User: A phenylalanine stands out among the charged residues of this site, on a DUF768 domain-containing protein from Alphaproteobacteria.

The target sequence is: MDVHTTKFITDWTTEHAPPGAVRDRRVEASRLAARLLNHGATKGLEREDIEEAIGADLEFYMFQAISKAMKQHNGMSDRALRDTPRLRGTLHLSI

The starting nanobody is: QVQLVESGGGLVQAGDSLRVSCAGSGFTFSDYRMGWFRQAPGKEREFVASISWTGSTDYADSVRGRFTISRDNAESMMYLQMNSLKPEDTAVYYCAARDQARGGIRSGRGDIYWGQGTQVTVSS

Predicted structure:
């Protein structure tokens, strides 16, 4: 198992998983998986390299990551969202 | 009991089209990533295509643009439409299924259910 590849995938996924509620987690998981595959290709990683490193189907991995992010967001979102700066949509979209 | 049964193989000429099918039973079809692999005489089994529970597709480079994988979850069927067939496509084609919660399918390793295969022969 390549520890560097596993860390790349987990860090990227944490950074890019949607921060809030999504309409359809399976669709968003598919979209997030496609984004990782495109990014991984620039580093010479194929789907099978990624799936071997995470030990999971990539779409299911992303489905679980989104579900976890939604759960953590819901656990803190009522308080954190009320306290965030006024330019939520604009500042969040600048990147 | 999980069963995967391929059909639709045969002998065709280079440039022809052929559609192979896979019927699945004994599992919740809509929860599985489905795929096609092939094995030519004297070669290792190789990945051809897969389709996820959302319908997202993945293709080997050698078949991209010529082959189309699809699924019908209501009928528990998966298909592979093979266009512009070449002699190099001659192989036994295997249906494959994996619970997406347990791992990926592309490597051909892990808890994958396999069909018995259907022969596709493309003559020049």

How does the nanobody meet it?

Advisor: All structures and outcomes here are predicted, and none is measured. Numbering runs sequentially along each chain, without an antibody scheme. That phenylalanine is the target's Phe60, and the binder's Trp53 and Ala101 rest against it. Nearby, the binder's Ser52, Thr54 and Ser56 hydrogen-bond to target Glu59, while salt bridges reach target Arg47, Glu48, Glu52 and Asp57. Each candidate carries mutations in the binder and is compared with the working design, the best so far.

User: What happens with leucine in place of Asp31, histidine in place of Gln100 and alanine in place of Ile105?

Advisor: Predicted affinity decreases sharply, and no reliable pose emerges. The binder's Gln100 hydrogen-bonds to target Asp57, whereas Asp31 and Ile105 only graze target Arg26 and Glu51. Losing that bond may matter, but the three effects cannot be separated.

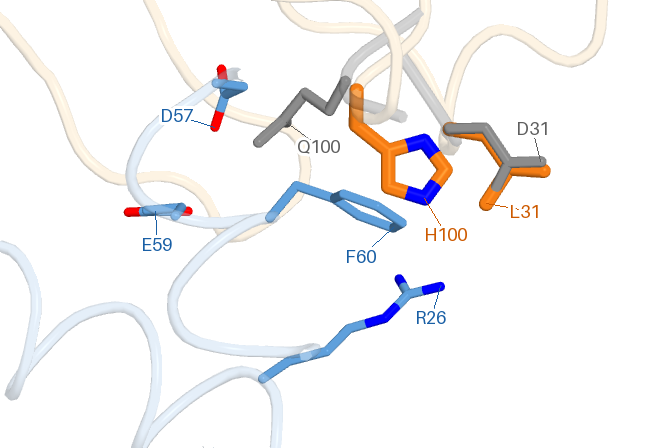
Histidine in place of Gln100 and leucine in place of Asp31 near target Arg26, Asp57 and Phe60, with old side chains gray, new ones orange and target residues blue. Throughout, dashed lines are the polar contacts of just the one model drawn; the text goes by what most predictions agree on, which may be fewer bonds.

User: And tyrosine in place of Asp31, tyrosine in place of Asp58 and methionine in place of Gly103?

Advisor: This candidate ranks far worse, with its placement uncertain. The binder's Asp58 forms a salt bridge with target Arg47, which neutral tyrosine cannot do. The other mutations add bulk at lightly touching positions and may contribute.

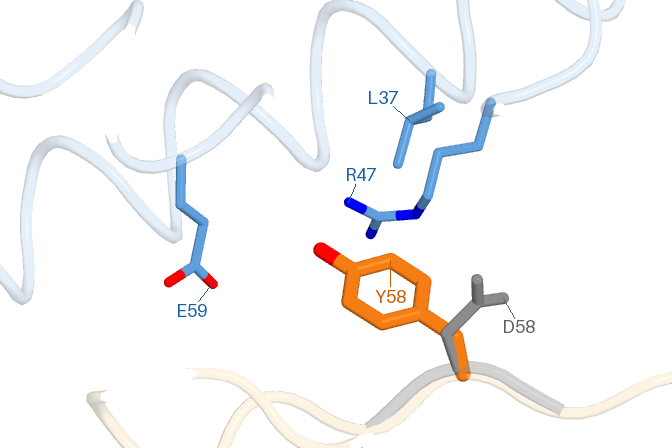
Tyrosine in place of Asp58, with target Leu37, Arg47 and Glu59.

User: How about serine in place of Thr54, glycine in place of Gln100 and phenylalanine in place of Ala101?

Advisor: It comes out far behind in the prediction and has no dependable pose. Serine lacks the methyl of Thr54, which lies against target Arg26. Glycine removes the side chain bonded to target Asp57, and phenylalanine adds bulk beside target Phe60. Any of these could be responsible.

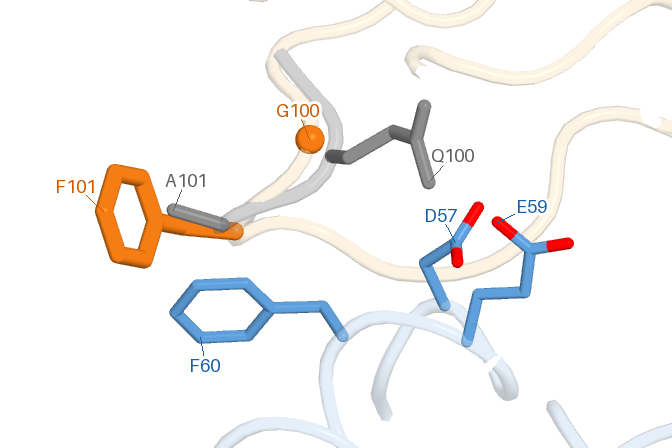
Phenylalanine in place of Ala101 and glycine in place of Gln100, with target Asp57, Glu59 and Phe60.

User: What does tyrosine in place of Arg33 do alone?

Advisor: Predicted affinity is much lower, and the complex is poorly defined. The binder's Arg33, in CDR1, sits near the like charge of target Arg47 but pairs with target Asp57. That salt bridge seems to outweigh any repulsion.

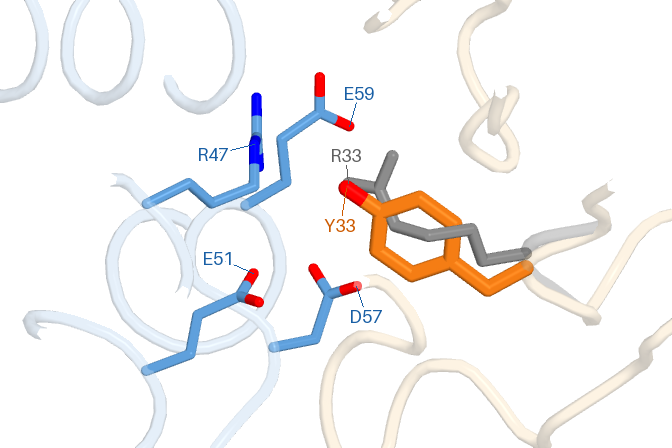
Tyrosine in place of Arg33, with target Arg47, Glu51, Asp57 and Glu59.

User: And arginine in place of Asp58?

Advisor: The candidate ranks far worse and finds no convincing pose. Reversing this CDR2 charge would turn attraction to target Arg47 into repulsion, which suggests that the position needs its acid.

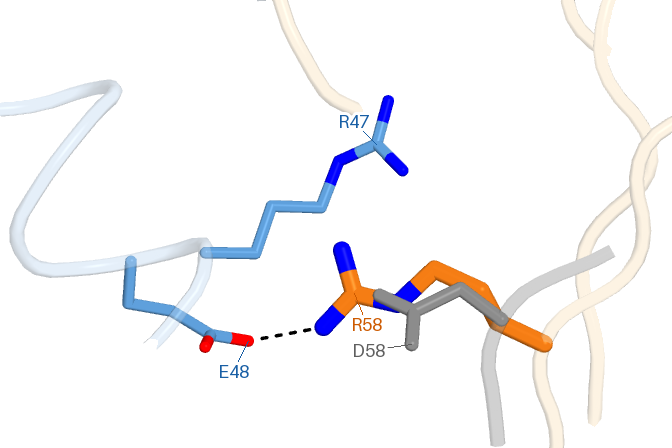
Arginine in place of Asp58, with target Arg47 and Glu48.

User: What about phenylalanine in place of Ala101 by itself?

Advisor: Predicted affinity decreases greatly, with no trustworthy pose. Aromatic rings can stack, but the binder's small alanine already reaches target Phe60, so there is probably no room for a ring. This mutation alone could account for the earlier loss that includes it.

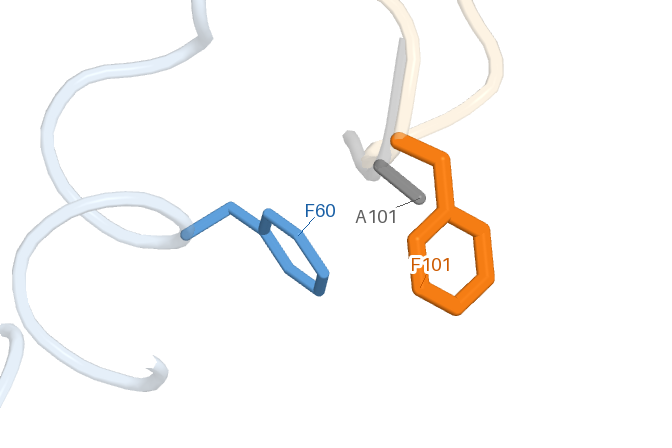
Phenylalanine in place of Ala101, beside target Phe60.

User: How does serine in place of Gly103 fare?

Advisor: It comes out behind in the prediction, and its pose is uncertain. The binder's Gly103 only brushes target Ala56 and Asp57, so contacts explain little. Glycine allows backbone shapes that other residues resist, and CDR3 may need one here.

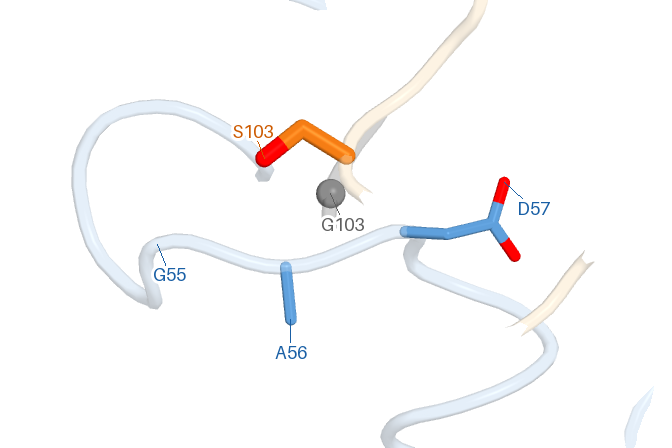
Serine in place of Gly103, with target Gly55, Ala56 and Asp57.

User: Take arginine in place of Trp53, lysine in place of Asp58 and phenylalanine in place of Ala101.

Advisor: Predicted affinity is far lower, without a settled pose. The binder gives up the ring lying against target Arg26 and Phe60, and brings positive charges toward target Arg26 and Arg47. The Ala101 mutation is already costly alone, so this says little about position 53.

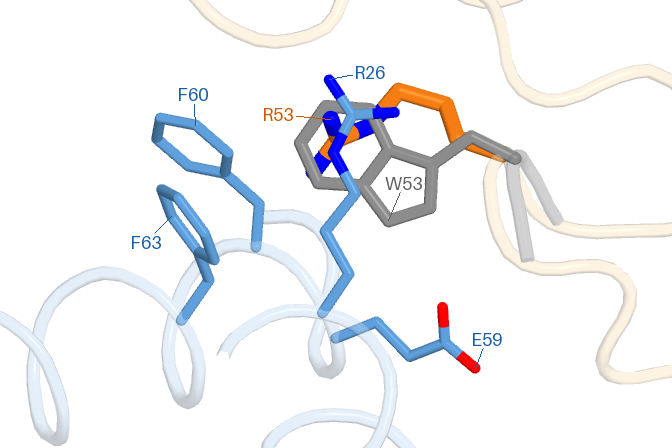
Arginine in place of Trp53, with target Arg26, Glu59, Phe60 and Phe63.

User: And glutamine in place of Trp53, asparagine in place of Arg102 and methionine in place of Gly103?

Advisor: That ranks far worse, and its position on the target is unresolved. Glutamine offers target Phe60 much less nonpolar surface than tryptophan does. However, the binder also loses Gly103, along with Arg102, which skims target Gly55, so the cause remains open.

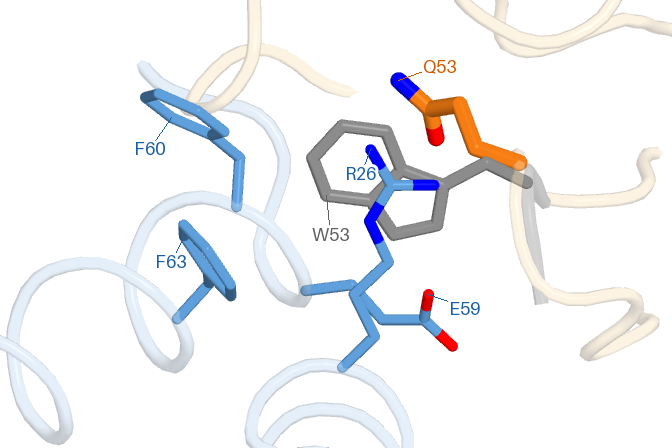
Glutamine in place of Trp53, with target Arg26, Phe60 and Phe63.

User: What of tyrosine in place of Asp31, methionine in place of Arg102 and lysine in place of Arg109?

Advisor: Predicted affinity decreases steeply, and no firm pose results. The binder's Arg109 pairs with target Glu52, and lysine keeps the charge with less reach. Tyrosine removes an acid near target Arg26. Neither these nor the methionine can be singled out.

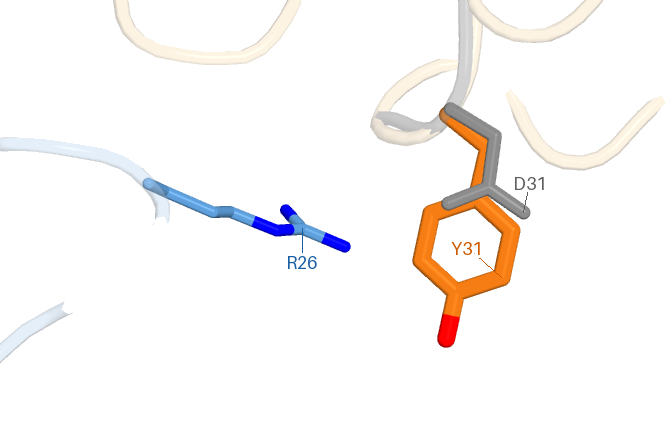
Tyrosine in place of Asp31, beside target Arg26.

User: What about serine in place of Arg102?

Advisor: Predicted affinity increases, and this becomes the working design. The arginine scarcely meets target Gly55, and the serine makes no lasting contact, so contacts do not explain the gain. A small residue may simply suit this part of CDR3.

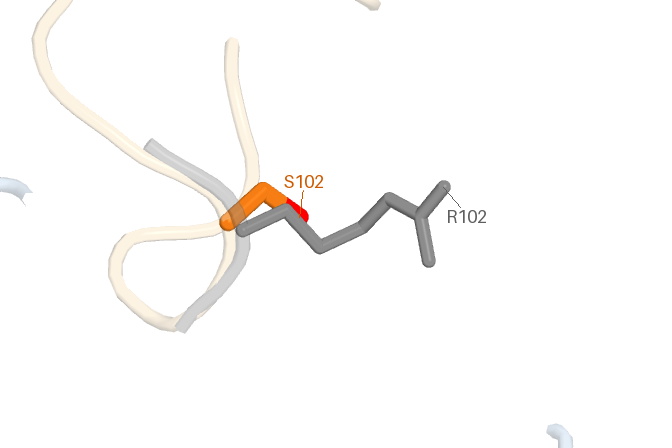
Serine in place of Arg102, with no target residue close enough to be drawn.

User: Then arginine in place of Trp53, glycine in place of Gln100 and serine in place of Gly104?

Advisor: The candidate comes out far behind in the prediction, lacking a credible pose. The binder's Trp53 now covers target Arg26, Phe60 and Phe63, an awkward setting for another positive charge. Gln100's bond to target Asp57 and the flexibility of Gly104 go too, so the cause is unclear.

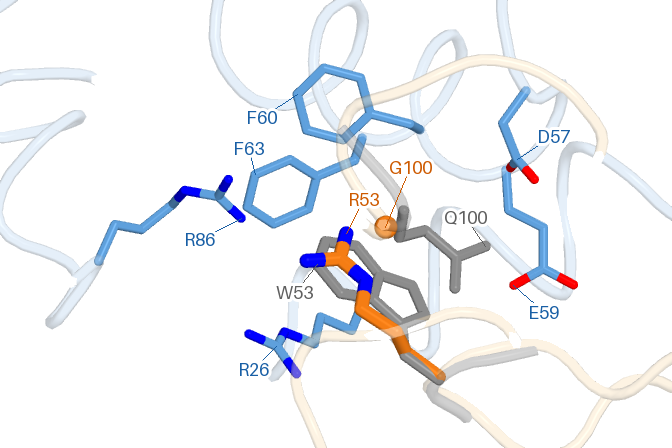
Arginine in place of Trp53 and glycine in place of Gln100, with target Arg26, Asp57, Phe60 and Phe63.

User: How about alanine in place of Ser52, isoleucine in place of Thr54 and asparagine in place of Asp99?

Advisor: Predicted affinity is much higher, and all three enter the working design. The binder's positions 52, 54 and 56 lose their hydrogen bonds to target Glu59, but Arg33 gains a salt bridge to it. Ile54 lies against target Arg26 and Glu59, giving up threonine's bond to target Ser30.

The binder's Gln100 trades its earlier bond to target Asp57 for one between backbones, and Asp31 loses a salt bridge that the previous working design makes with target Arg26. Position 99 has no steady contact either way, though removing its charge may help near an acidic surface. No single mutation can take the credit.

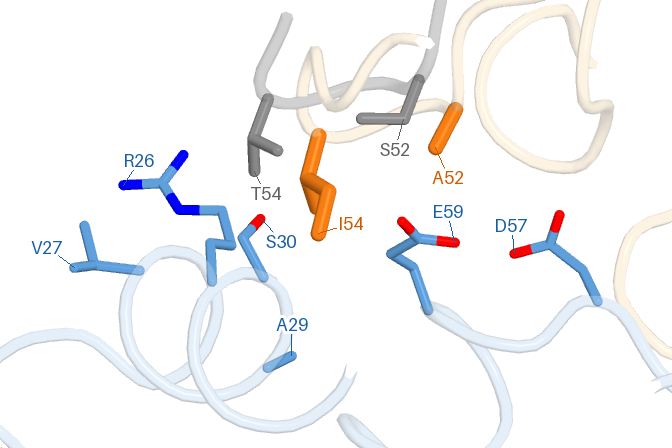
Isoleucine in place of Thr54 and alanine in place of Ser52, with target Arg26, Ser30, Asp57 and Glu59.

User: And phenylalanine in place of Trp53, threonine in place of Ile54 and asparagine in place of Gln100?

Advisor: This ranks better and is carried forward as the working design. The binder's Phe53 keeps contact with target Phe60 and Phe63, and meets Arg26 instead of Glu59. The restored Thr54 hydrogen-bonds to target Ser30, while Ser56 switches its bond from Ser30 to Glu59.

The shorter Asn100 retains the backbone bond to target Asp57 and the contact with Phe60. The binder's Arg33 settles against target Asp57 and Ala52 against Glu59, although Ala101 leaves target Phe60 and Asp58 sits less snugly on Arg47. The smaller side chains may fit better as a set.

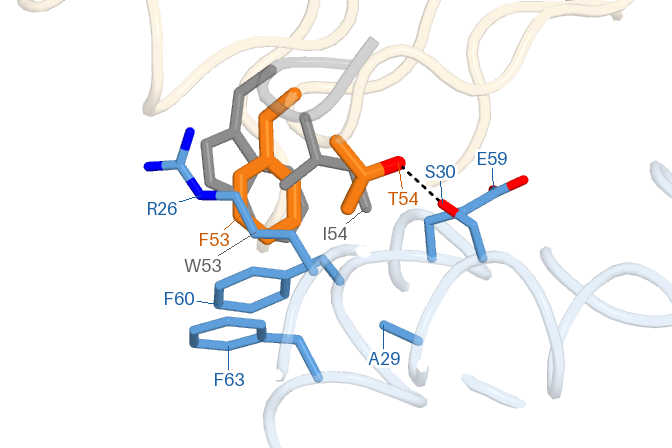
Threonine in place of Ile54 and phenylalanine in place of Trp53, with target Arg26, Ser30, Phe60 and Phe63.

User: What follows from serine in place of Thr54, lysine in place of Asp58 and serine in place of Gly104?

Advisor: Predicted affinity decreases markedly, and the pose is in doubt. Lysine facing target Arg47 is the likeliest cause, given the result with arginine there. Trimming Thr54 beside target Arg26, or stiffening the loop near target Glu51, may add to it.

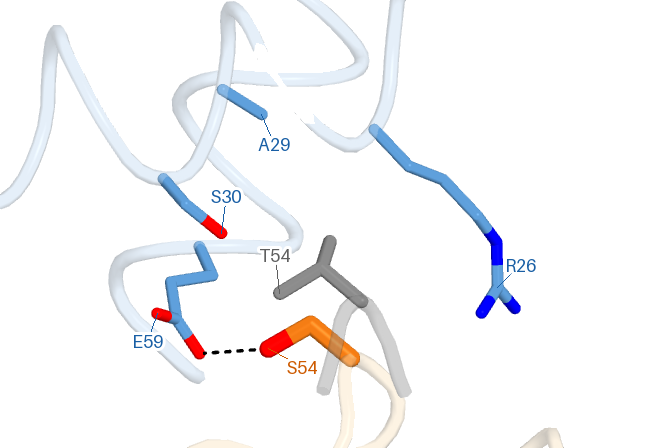
Serine in place of Thr54, with target Arg26, Ala29, Ser30 and Glu59.

User: And tryptophan in place of Gly103?

Advisor: It comes out behind in the prediction. Where glycine makes only glancing contact, the ring spreads over target Glu51, Glu52, Gly55 and Ala56, and the binder's Ser102 gains a backbone bond to target Asp57. But Arg106 loses its salt bridge to target Glu48, and Arg33 its close fit against Asp57. As with serine, replacing this glycine may reshape the loop.

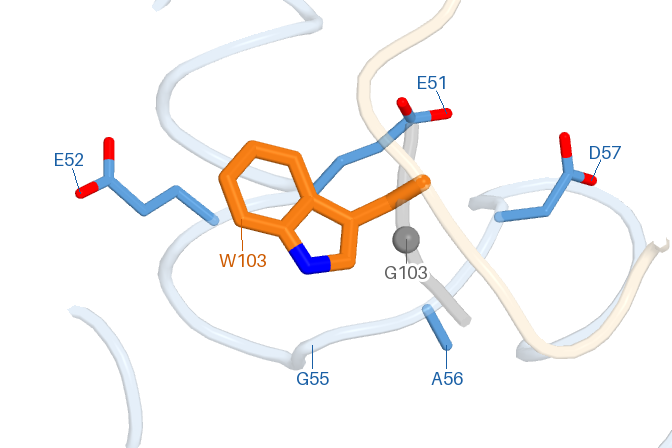
Tryptophan in place of Gly103, with target Glu51, Glu52, Gly55 and Ala56.

User: What does tyrosine in place of Asn100 do?

Advisor: Predicted affinity is lower. Tyrosine keeps the backbone bond to target Asp57 and the contact with Phe60, and also presses against Asp57. The binder's Phe53 and Arg106 pick up contacts with target Glu59 and Arg47, yet Arg33 no longer nestles against Asp57. The ring may be crowding that arginine.

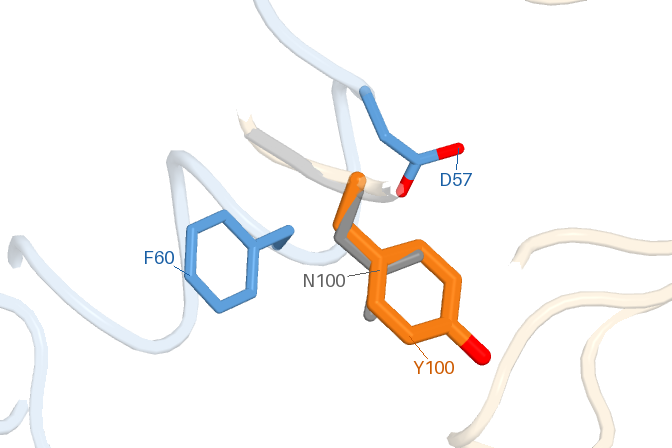
Tyrosine in place of Asn100, with target Asp57 and Phe60.

User: How about glutamate in place of Gly103, leucine in place of Ile105 and threonine in place of Ser107?

Advisor: This ranks far worse. The binder's Glu103 lies against target Gly55, Leu105 drifts from target Glu51, and Thr107, like serine, only grazes target Glu48. Asn100 and Arg33 lose their backbone bond and close fit, respectively, with target Asp57. Ser56 swaps target Glu59 for Ser30, and Phe53's new contacts with target Arg26 and Glu59 do not compensate. Adding an acid among the target's acids is a plausible cause, though it is not isolated.

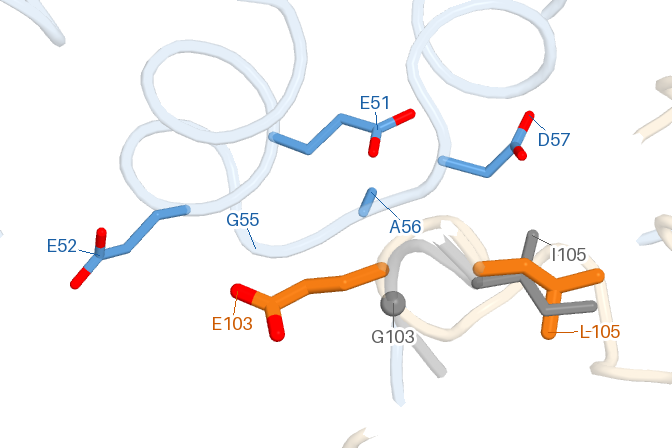
Glutamate in place of Gly103 and leucine in place of Ile105, with target Glu51, Gly55 and Asp57.

User: And tyrosine in place of Phe53, alanine in place of Ser56 and lysine in place of Arg106?

Advisor: Predicted affinity decreases. The binder's Tyr53 stays on target Phe60 and Phe63 but leaves Arg26. Ala56 still touches target Glu59 without the hydrogen bond, and Lys106 touches target Glu48 without the salt bridge. Ala101 regains target Phe60, apparently too little to offset these losses.

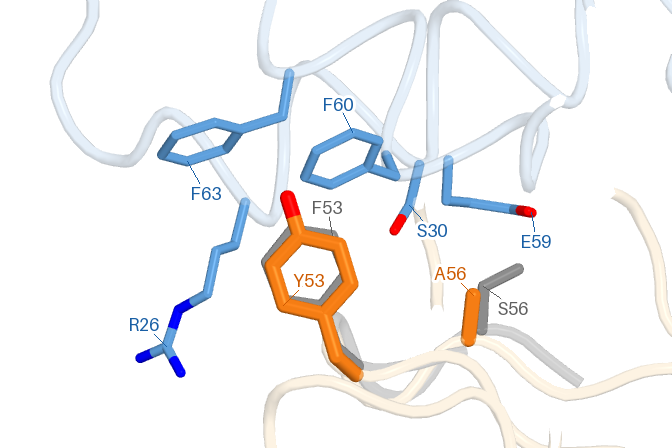
Tyrosine in place of Phe53 and alanine in place of Ser56, with target Arg26, Glu59, Phe60 and Phe63.

User: Which design is best overall?

Advisor: It is the working design with alanine in place of Ser52, phenylalanine in place of Trp53, asparagine in place of Asp99, asparagine in place of Gln100 and serine in place of Arg102. It ranks far better than the start, and its interface is predicted with confidence.

Its sequence is: QVQLVESGGGLVQAGDSLRVSCAGSGFTFSDYRMGWFRQAPGKEREFVASIAFTGSTDYADSVRGRFTISRDNAESMMYLQMNSLKPEDTAVYYCAARNNASGGIRSGRGDIYWGQGTQVTVSS

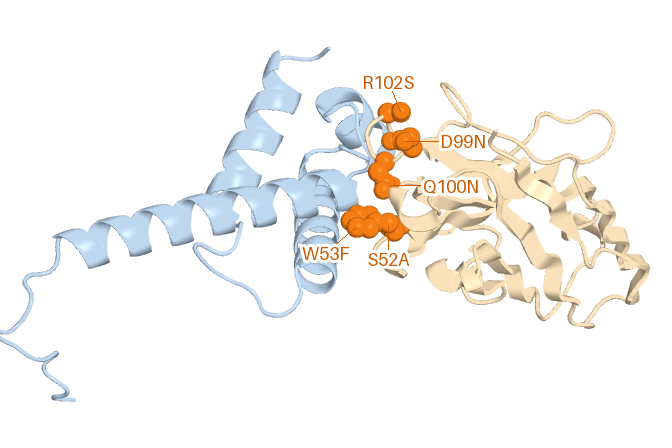
The whole final complex, with the target pale blue, the binder pale orange and side chains that differ from the start as orange spheres.

User: So what does this target want from a binder?

Advisor: The predictions favor an aromatic ring at binder position 53 against target Arg26, Phe60 and Phe63, surrounded by matched charges. Binder Arg33 pairs with target Asp57 and Glu59, Asp58 with target Arg47, and Arg106 with target Glu48. Single mutations support Arg33 and Asp58 most directly.

Small side chains complete the modelled fit, with Ala52 and Ser56 at target Glu59, Thr54 at target Ser30, and Asn100 beside target Phe60, bonding through its backbone to Asp57. In CDR3, the predictions also favor serine over arginine at 102 and glycine at 103. They argue against a positive charge at 58 and bulky rings at 100, 101 or 103, even where a ring adds contact.